# A helical minibinder on an XRE-family regulator: a residue-by-residue account

The target was a transcriptional regulator with an XRE-family helix-turn-helix domain, from *Pseudochelatococcus contaminans*; such domains typically bind DNA. Every structure and every verdict on binding below was computed, and none was measured in an assay.

Target sequence: MITPTQSKMARAALDWSIRDLARQAAVGVSTVTRFENGQGEPIPATVQAIKLALEAEGIRFTEHGVEMPALGGNDE

Starting binder, 74 residues: SRKEKKRKAVEEMRKILAENPPESMTEDLLLELIRMTAKVAREQGGPPLKFPNPLVDKKASREAVEANIRKVAQ

The starting design sat on the target in two ways. Its second helix lay against a target helix: binder Leu30, Leu31 and Ile34 packed around target Met9, Glu27 paired with Lys8 and hydrogen-bonded to Thr5, and Arg35 formed a salt bridge with Asp15. Further along, binder Ala38 packed on target Ala13 and Met68, while Arg42 hydrogen-bonded to the backbone of Ala13. A short binder strand, Leu49 to Phe51, then ran beside the target strand containing Val66 and Met68, joined through backbone hydrogen bonds. This design was the first incumbent, the running best against which each variant was compared.

## 1. Glu27 to Gln, Leu31 to Met, Ala38 to Val

All three changes lay on helix 2. Glu27 held target Thr5 and Lys8, Leu31 packed on Lys8, Met9 and Ala12, and Ala38 packed on Ala13 and Met68. With these changes in place, the binder was predicted to underperform the incumbent, which stayed. Met31 and Val38 kept their predecessors' contacts, but Gln27 kept only the Thr5 hydrogen bond. Losing the charge pair with Lys8 may have contributed, though the changes were not separated.

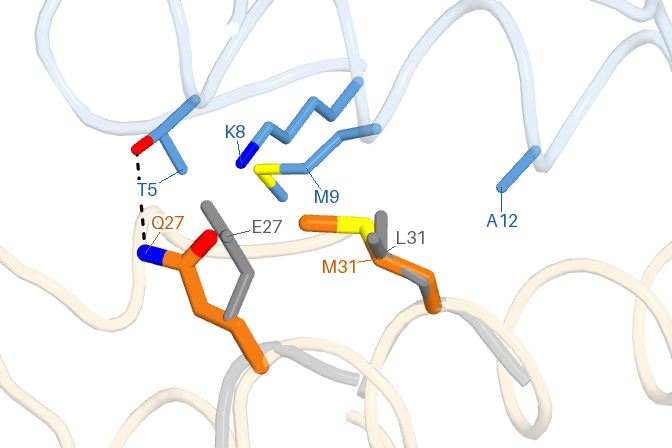
Binder changes Leu31 to Met and Glu27 to Gln near target Thr5, Lys8, Met9 and Ala12, with old side chains gray, new ones orange and target residues blue. Dashes in these pictures mark polar contacts in a single prediction; the text goes by what most predictions agree on, which may be fewer bonds.

## 2. Arg35 to Tyr

Arg35, on helix 2, packed on target Asp15 and formed a salt bridge with it. The computed comparison of Arg35 to Tyr with the incumbent was negative for binding, so the incumbent stayed. Tyr35 packed on target Ala12 and Asp15 and hydrogen-bonded to Asp15. A likely reason is that a neutral side chain was a poorer partner for the acid than a positive one.

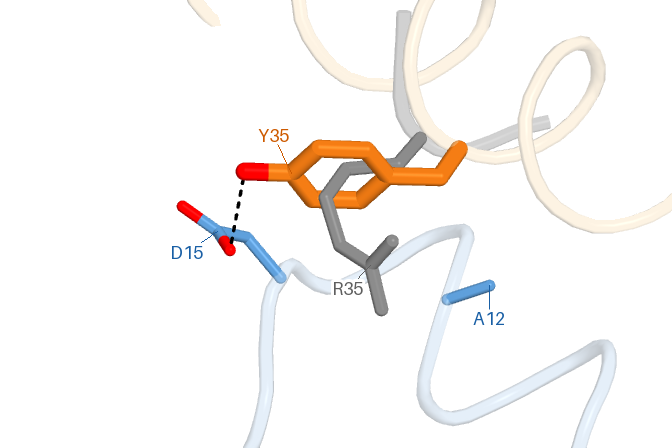
Binder change Arg35 to Tyr near target Ala12 and Asp15.

## 3. Arg42 to Leu, Pro47 to Trp, Phe51 to Met

Arg42 hydrogen-bonded to the backbone of target Ala13 and packed on Leu71. Pro47, in the loop, lay at the margin near Ala70, and Phe51 made a backbone hydrogen bond with Val66. This variant, set against the incumbent, was predicted to be a weaker binder and was dropped. Leu42 still packed on Leu71 but lost the hydrogen bond, Trp47 made only marginal contact with Met68 and Leu71, and Met51 kept its backbone bond. The missing polar contact at 42 is one plausible cost among three changes.

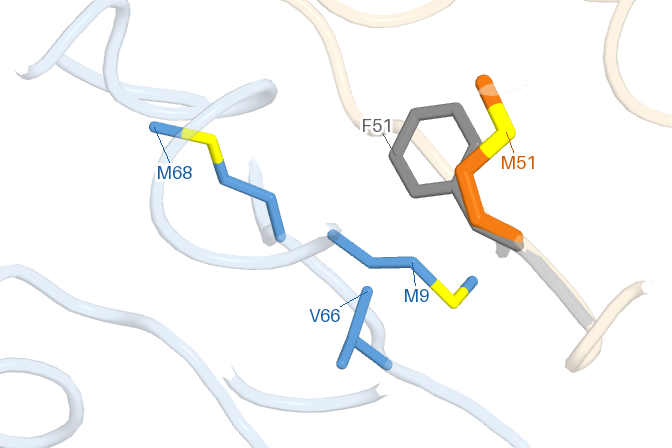
Binder change Phe51 to Met near target Met9, Val66 and Met68.

## 4. Leu49 to Ala

Leu49, on the binder's strand, packed on target Met68 and shared a backbone hydrogen bond with it. With Ala49 in place, the binder was expected to underperform the incumbent, which was retained. The backbone bond survived, but the packing on Met68 disappeared, as did that of binder Leu30 on target Met9. Alanine was probably too small to cover Met68.

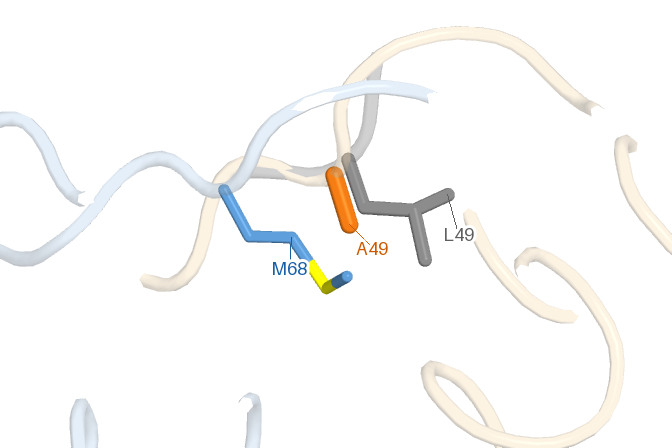
Binder change Leu49 to Ala near target Met68.

## 5. Glu27 to Asp, Ile34 to Val, Lys50 to Arg

Glu27 held target Thr5 and Lys8, Ile34 packed on Met9, Ala12 and Ala13, and Lys50, on the strand, packed on Glu67. Computed against the incumbent, the three changes together were negative for binding, and none was kept. Asp27 had no steady contact, and Val34 lost Met9. Arg50 did gain a salt bridge with Glu67, evidently not enough to offset the rest. The shorter acid at 27 may have failed to reach its partners, but the trio leaves that unproven.

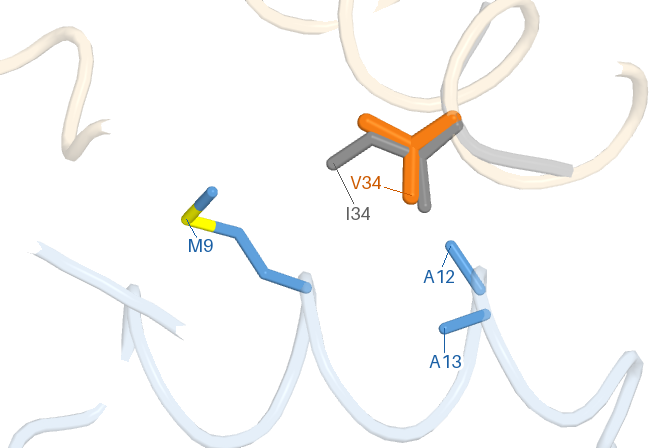
Binder change Ile34 to Val near target Met9, Ala12 and Ala13.

## 6. Leu55 to Lys

Leu55 sat in the loop after the strand, with only a glancing contact to target Thr5. The Lys55 variant, set against the incumbent, was predicted to be a stronger binder and became the new incumbent. Lys55 packed on Thr5, and neighboring Asn53 and Pro54 gained contacts with Met9 and Thr5 respectively. Yet Glu27 lost both its hydrogen bond and its salt bridge, so the contacts give a mixed account. A charged side chain may simply suit this marginal position better than a greasy one.

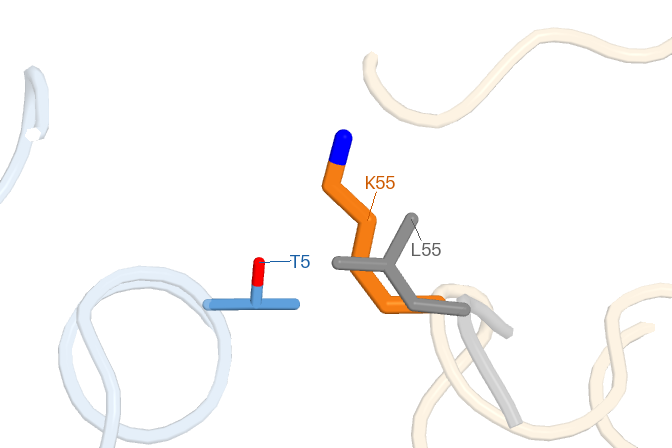
Binder change Leu55 to Lys near target Thr5.

## 7. Ala38 to Phe, Pro47 to Glu

Ala38 packed on target Ala13 and Met68, while Pro47 only grazed Pro69 and Ala70. With both changes in place, the binder was predicted to underperform the incumbent by a wide margin, and the Lys55 design stayed. Phe38 still touched Ala13 and Met68, but Ile34, one turn earlier, lost all its packing on Met9, Ala12 and Ala13. The bulk of Phe38 may have pushed the helix off its seat, although Glu47 changed too.

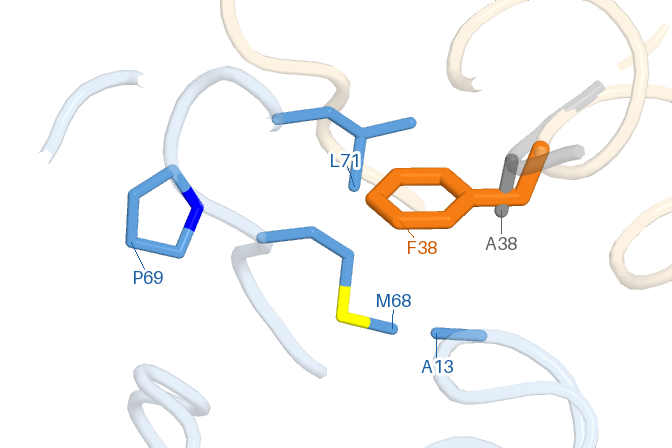
Binder change Ala38 to Phe near target Ala13, Met68, Pro69 and Leu71.

## 8. Leu30 to Thr, Pro52 to His

In the Lys55 design, Leu30 had no steady target contact, and Pro52, at the strand's end, lay loosely near target Met9, His64 and Gly65. The computed comparison with the incumbent was positive for binding, and both changes were carried forward. Thr30 still touched nothing steadily, whereas binder His52 packed on target His64. Glu27 regained its hydrogen bond to Thr5 and salt bridge with Lys8, while Arg35 lost its salt bridge with Asp15. The aromatic contact at 52 may have helped, but the pair was never split.

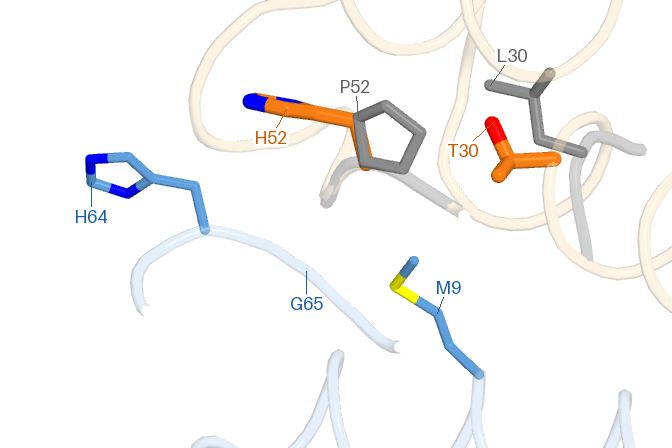
Binder changes Pro52 to His and Leu30 to Thr near target Met9, His64 and Gly65.

## 9. Ala41 to Trp, Arg42 to Asn, Gly45 to Ile

Ala41 and Gly45 made marginal contacts around target Leu71, with Gly45 also near Gly72. Arg42 packed on Leu71 and hydrogen-bonded to the backbone of Ala13. This variant, set against the incumbent, was predicted to be a weaker binder and was not kept. Trp41 packed on Ala70, but Asn42 reached nothing steadily, and Gly46 lost its backbone bond with Leu71. Asparagine is shorter than arginine, which may explain the gap at 42, if not the whole result.

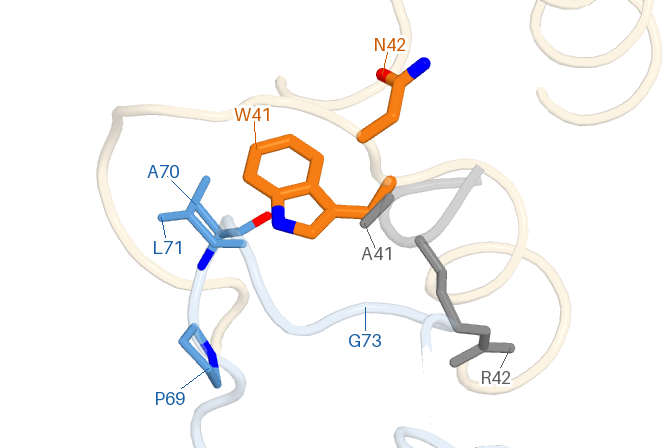
Binder changes Arg42 to Asn and Ala41 to Trp near target Pro69, Ala70, Leu71 and Gly73, with the old binder laid onto the new pose.

## 10. Ala41 to Tyr

Here position 41 changed alone, from an alanine that only brushed target Leu71. With Tyr41 in place, the binder was modelled to underperform the incumbent, which stayed. That came despite new packing on target Met68, Ala70 and Leu71 and hydrogen bonds to the backbone of Pro69, Ala70 and Leu71. Phe51 lost its packing on Val66, but the contacts do not really explain the result; the larger side chain may have carried a cost they do not show.

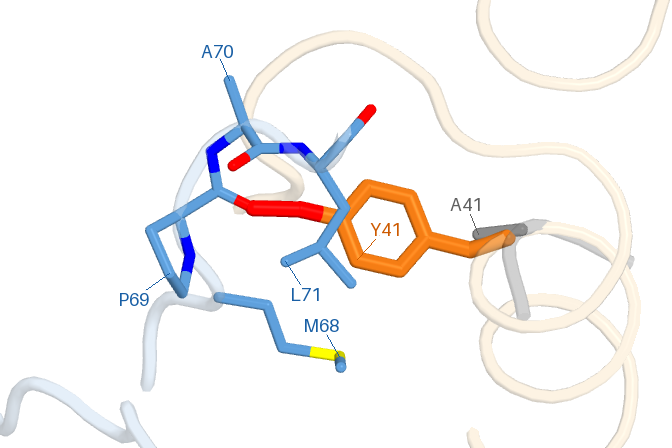
Binder change Ala41 to Tyr near target Met68, Pro69, Ala70 and Leu71.

## 11. Leu49 to Lys

Leu49 still packed on target Met68 and held its backbone hydrogen bond there. Computed against the incumbent, Leu49 to Lys was negative for binding and was dropped. Lys49 kept both contacts, so nothing visible was lost. The likelier problem was placing a charge against the greasy Met68 side chain.

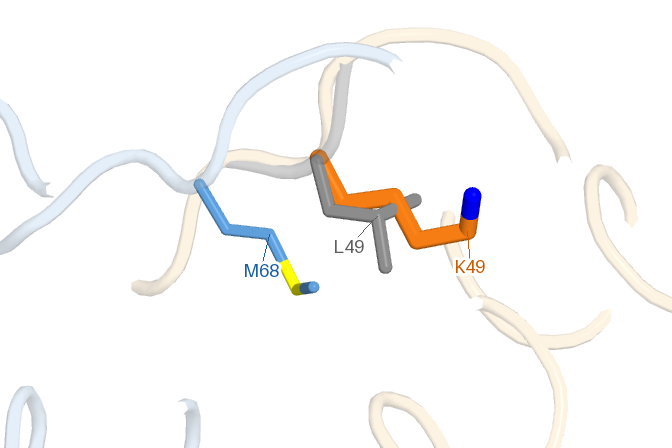
Binder change Leu49 to Lys near target Met68.

## 12. Arg35 to Met, Gly46 to Trp, Asn53 to Ser

Arg35 now packed on target Ala12. Gly46 shared a backbone hydrogen bond with Leu71, and Asn53 packed on Thr5 while bonding through its backbone to His64. The triple variant, set against the incumbent, was predicted to be a much weaker binder, and the incumbent stayed. Met35 and Trp46 made only marginal contacts, the Gly46 backbone bond was gone, and Ser53 kept its backbone bond but not Thr5. Trp46 may have been too bulky for the close approach there, though no single change can be blamed.

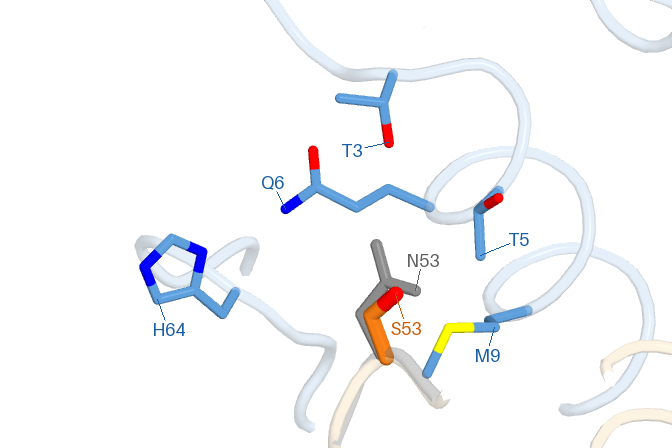
Binder change Asn53 to Ser near target Thr3, Thr5, Gln6, Met9 and His64.

## 13. Arg70 to Glu

Arg70, on helix 3, had no steady contact with the target. With Glu70 in place, the binder was predicted to roughly match the incumbent, and the change was not carried forward. Glu70 touched nothing either, and the only listed difference was lost packing of binder Phe51 on target Val66. Distance from the interface probably explains the indifference to reversed charge.

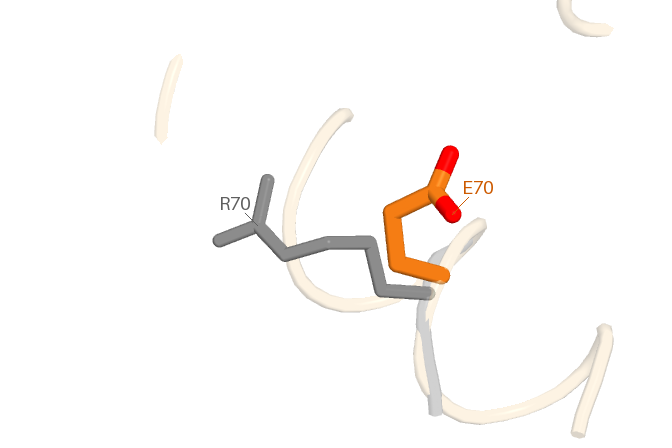
Binder change Arg70 to Glu, with no target residue close enough to be drawn.

## 14. Gly45 to Leu, Pro47 to Trp

Both loop residues made only marginal contacts, Gly45 with target Leu71 and Gly72, Pro47 with Pro69 and Ala70. The computed comparison with the incumbent was negative for binding, and the incumbent stayed. Leu45 still only skimmed Leu71, and Trp47 did little more with Met68 and Ala70, while Phe51 exchanged Met68 for Ala13. Added greasy bulk seems to have bought no firm contact here.

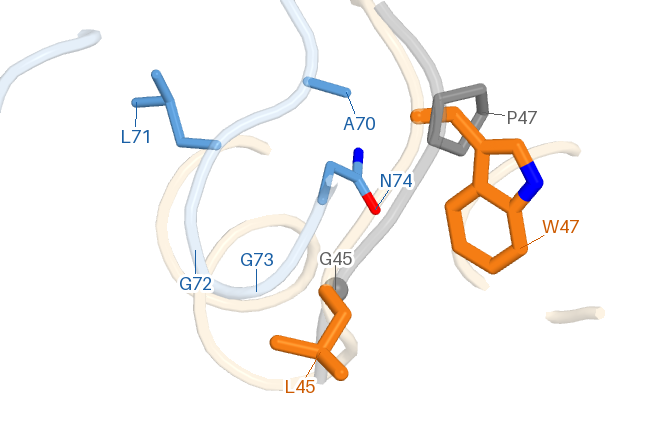
Binder changes Gly45 to Leu and Pro47 to Trp near target Ala70, Leu71, Gly72, Gly73 and Asn74.

## 15. Leu49 to Ile, Pro54 to Ser

Leu49 packed on target Met68 and bonded to its backbone; Pro54, in the loop, lay lightly against Thr5 and Met9. This variant, set against the incumbent, was predicted to be a far weaker binder and was rejected. Ile49 kept the backbone bond but not the packing, Ser54 touched nothing steadily, and Gly46 lost its backbone bond with Leu71. Isoleucine's different shape may have fitted Met68 poorly, with Ser54 an unresolved second factor.

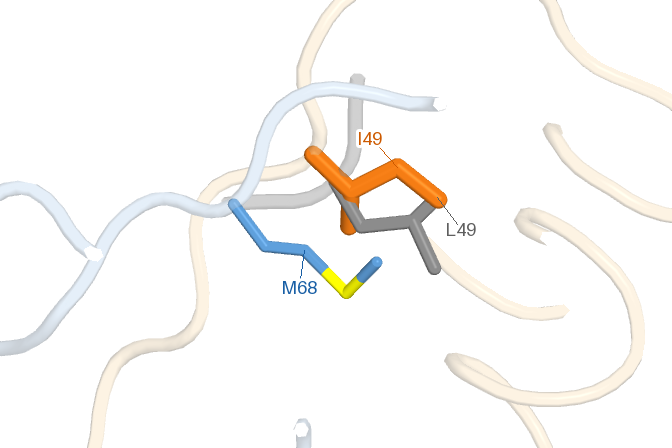
Binder change Leu49 to Ile near target Met68.

## 16. Leu31 to Asp, Ile34 to Val, Arg42 to Phe

Leu31 packed on target Lys8 and Met9, Ile34 on Met9, Ala12 and Ala13, and Arg42 on Leu71 with a hydrogen bond to the backbone of Ala13. With all three changed, the binder was expected to fall far short of the incumbent, which stayed. Asp31 packed on Lys8 and Ala12, Val34 lost Met9, and Phe42 kept Leu71 but not the hydrogen bond. Trading greasy surface for an acid beside Met9 is a plausible part of the loss.

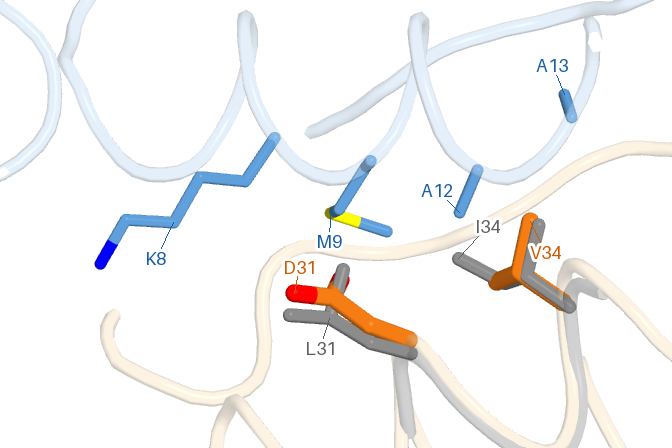
Binder changes Ile34 to Val and Leu31 to Asp near target Lys8, Met9, Ala12 and Ala13.

## 17. Lys5 to Ala, Arg62 to His, Val72 to Leu

These residues, on helix 1 and helix 3, had no steady target contact. Computed against the incumbent, the three changes together were positive for binding and were carried forward. None of the new side chains touched the target, and Pro48 and Phe51 each lost a packing contact, with Pro69 and Val66 respectively. The contacts therefore do not explain the gain; an effect within the binder itself is possible.

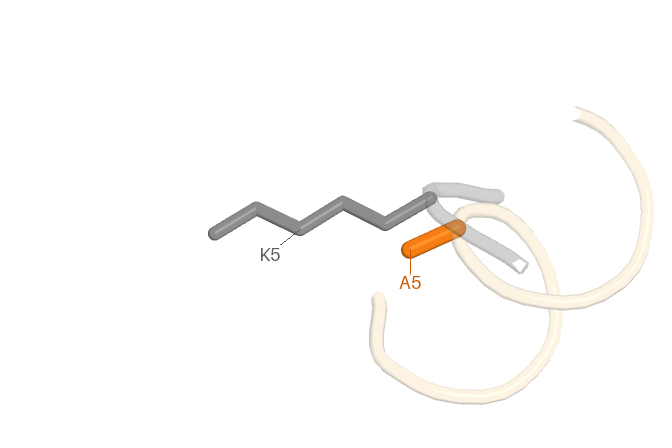
Binder change Lys5 to Ala, with no target residue close enough to be drawn.

## 18. Arg42 to Trp, Leu49 to Tyr, Pro54 to Gln

Arg42 hydrogen-bonded to the backbone of target Ala13 and, through its own backbone, to Asn74. Leu49 packed on and bonded to Met68, and Pro54 lay loosely near Thr5 and Met9. The triple variant, set against the incumbent, was predicted to be a much weaker binder and was set aside. Trp42 kept the Ala13 bond and packed on Leu14, Met68 and Leu71, and Tyr49 kept both Met68 contacts, but Gln54 held nothing and Glu27 lost Thr5. Two large aromatics may have crowded this region, though the contacts do not settle it.

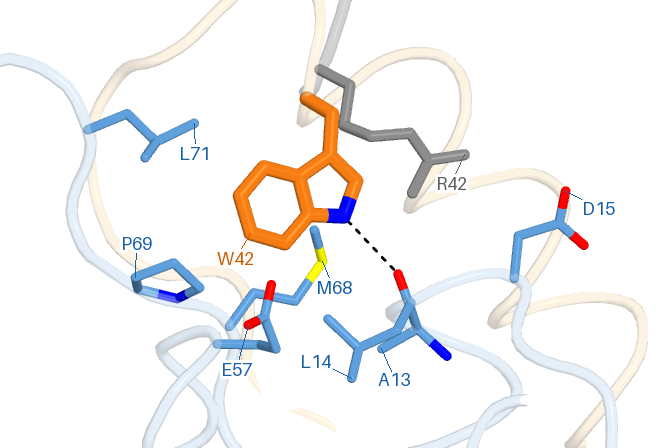
Binder change Arg42 to Trp near target Ala13, Leu14, Asp15, Glu57, Met68, Pro69 and Leu71.

## The best design

The overall best was the variant carrying Lys5 to Ala, Leu30 to Thr, Pro52 to His, Leu55 to Lys, Arg62 to His and Val72 to Leu. It was predicted to bind far better than the starting design, with a confidently modelled interface.

Final binder: SRKEAKRKAVEEMRKILAENPPESMTEDLTLELIRMTAKVAREQGGPPLKFHNPKVDKKASHEAVEANIRKLAQ

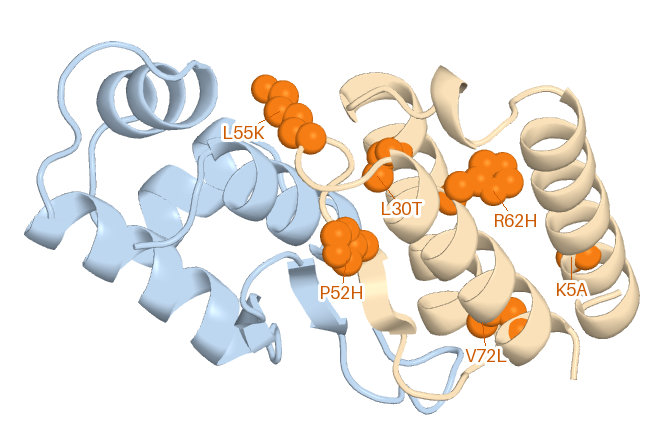
The whole final complex, with the target pale blue, the binder pale orange and the side chains that differ from the start shown as orange spheres.

## What this target wants from a binder

The predictions favored a greasy helix face with charged residues around it. Leu31 and Ile34 suited the target's Met9 and alanine surface, and every variant that altered them fell back, though always in company. Glu27 suited Thr5 and Lys8; Gln and Asp both appeared in weaker combinations. At position 35, Arg was favored over Tyr directly and over Met in a mixed variant, even though its salt bridge with Asp15 was not kept in the final model.

Small residues were favored where the helix and loop passed close to the target. Ala41 was preferred to Tyr on its own, and larger side chains at 38, 45 and 46 appeared only in weaker combinations. Arg42 was likewise never replaced successfully, whether by Leu, Asn, Phe or Trp, but always alongside other changes.

On the strand, Leu49 was the clearest requirement. Ala and Lys each failed alone, and Ile and Tyr failed in company, so keeping the backbone bond to Met68 was not sufficient. At the edges, Lys55 was favored over Leu by itself, while Thr30 with His52, and the three distant changes at 5, 62 and 72, can be recommended only as sets. The predictions advise against bulk near Leu71, charge against Met68, and judging a change by its number of contacts alone.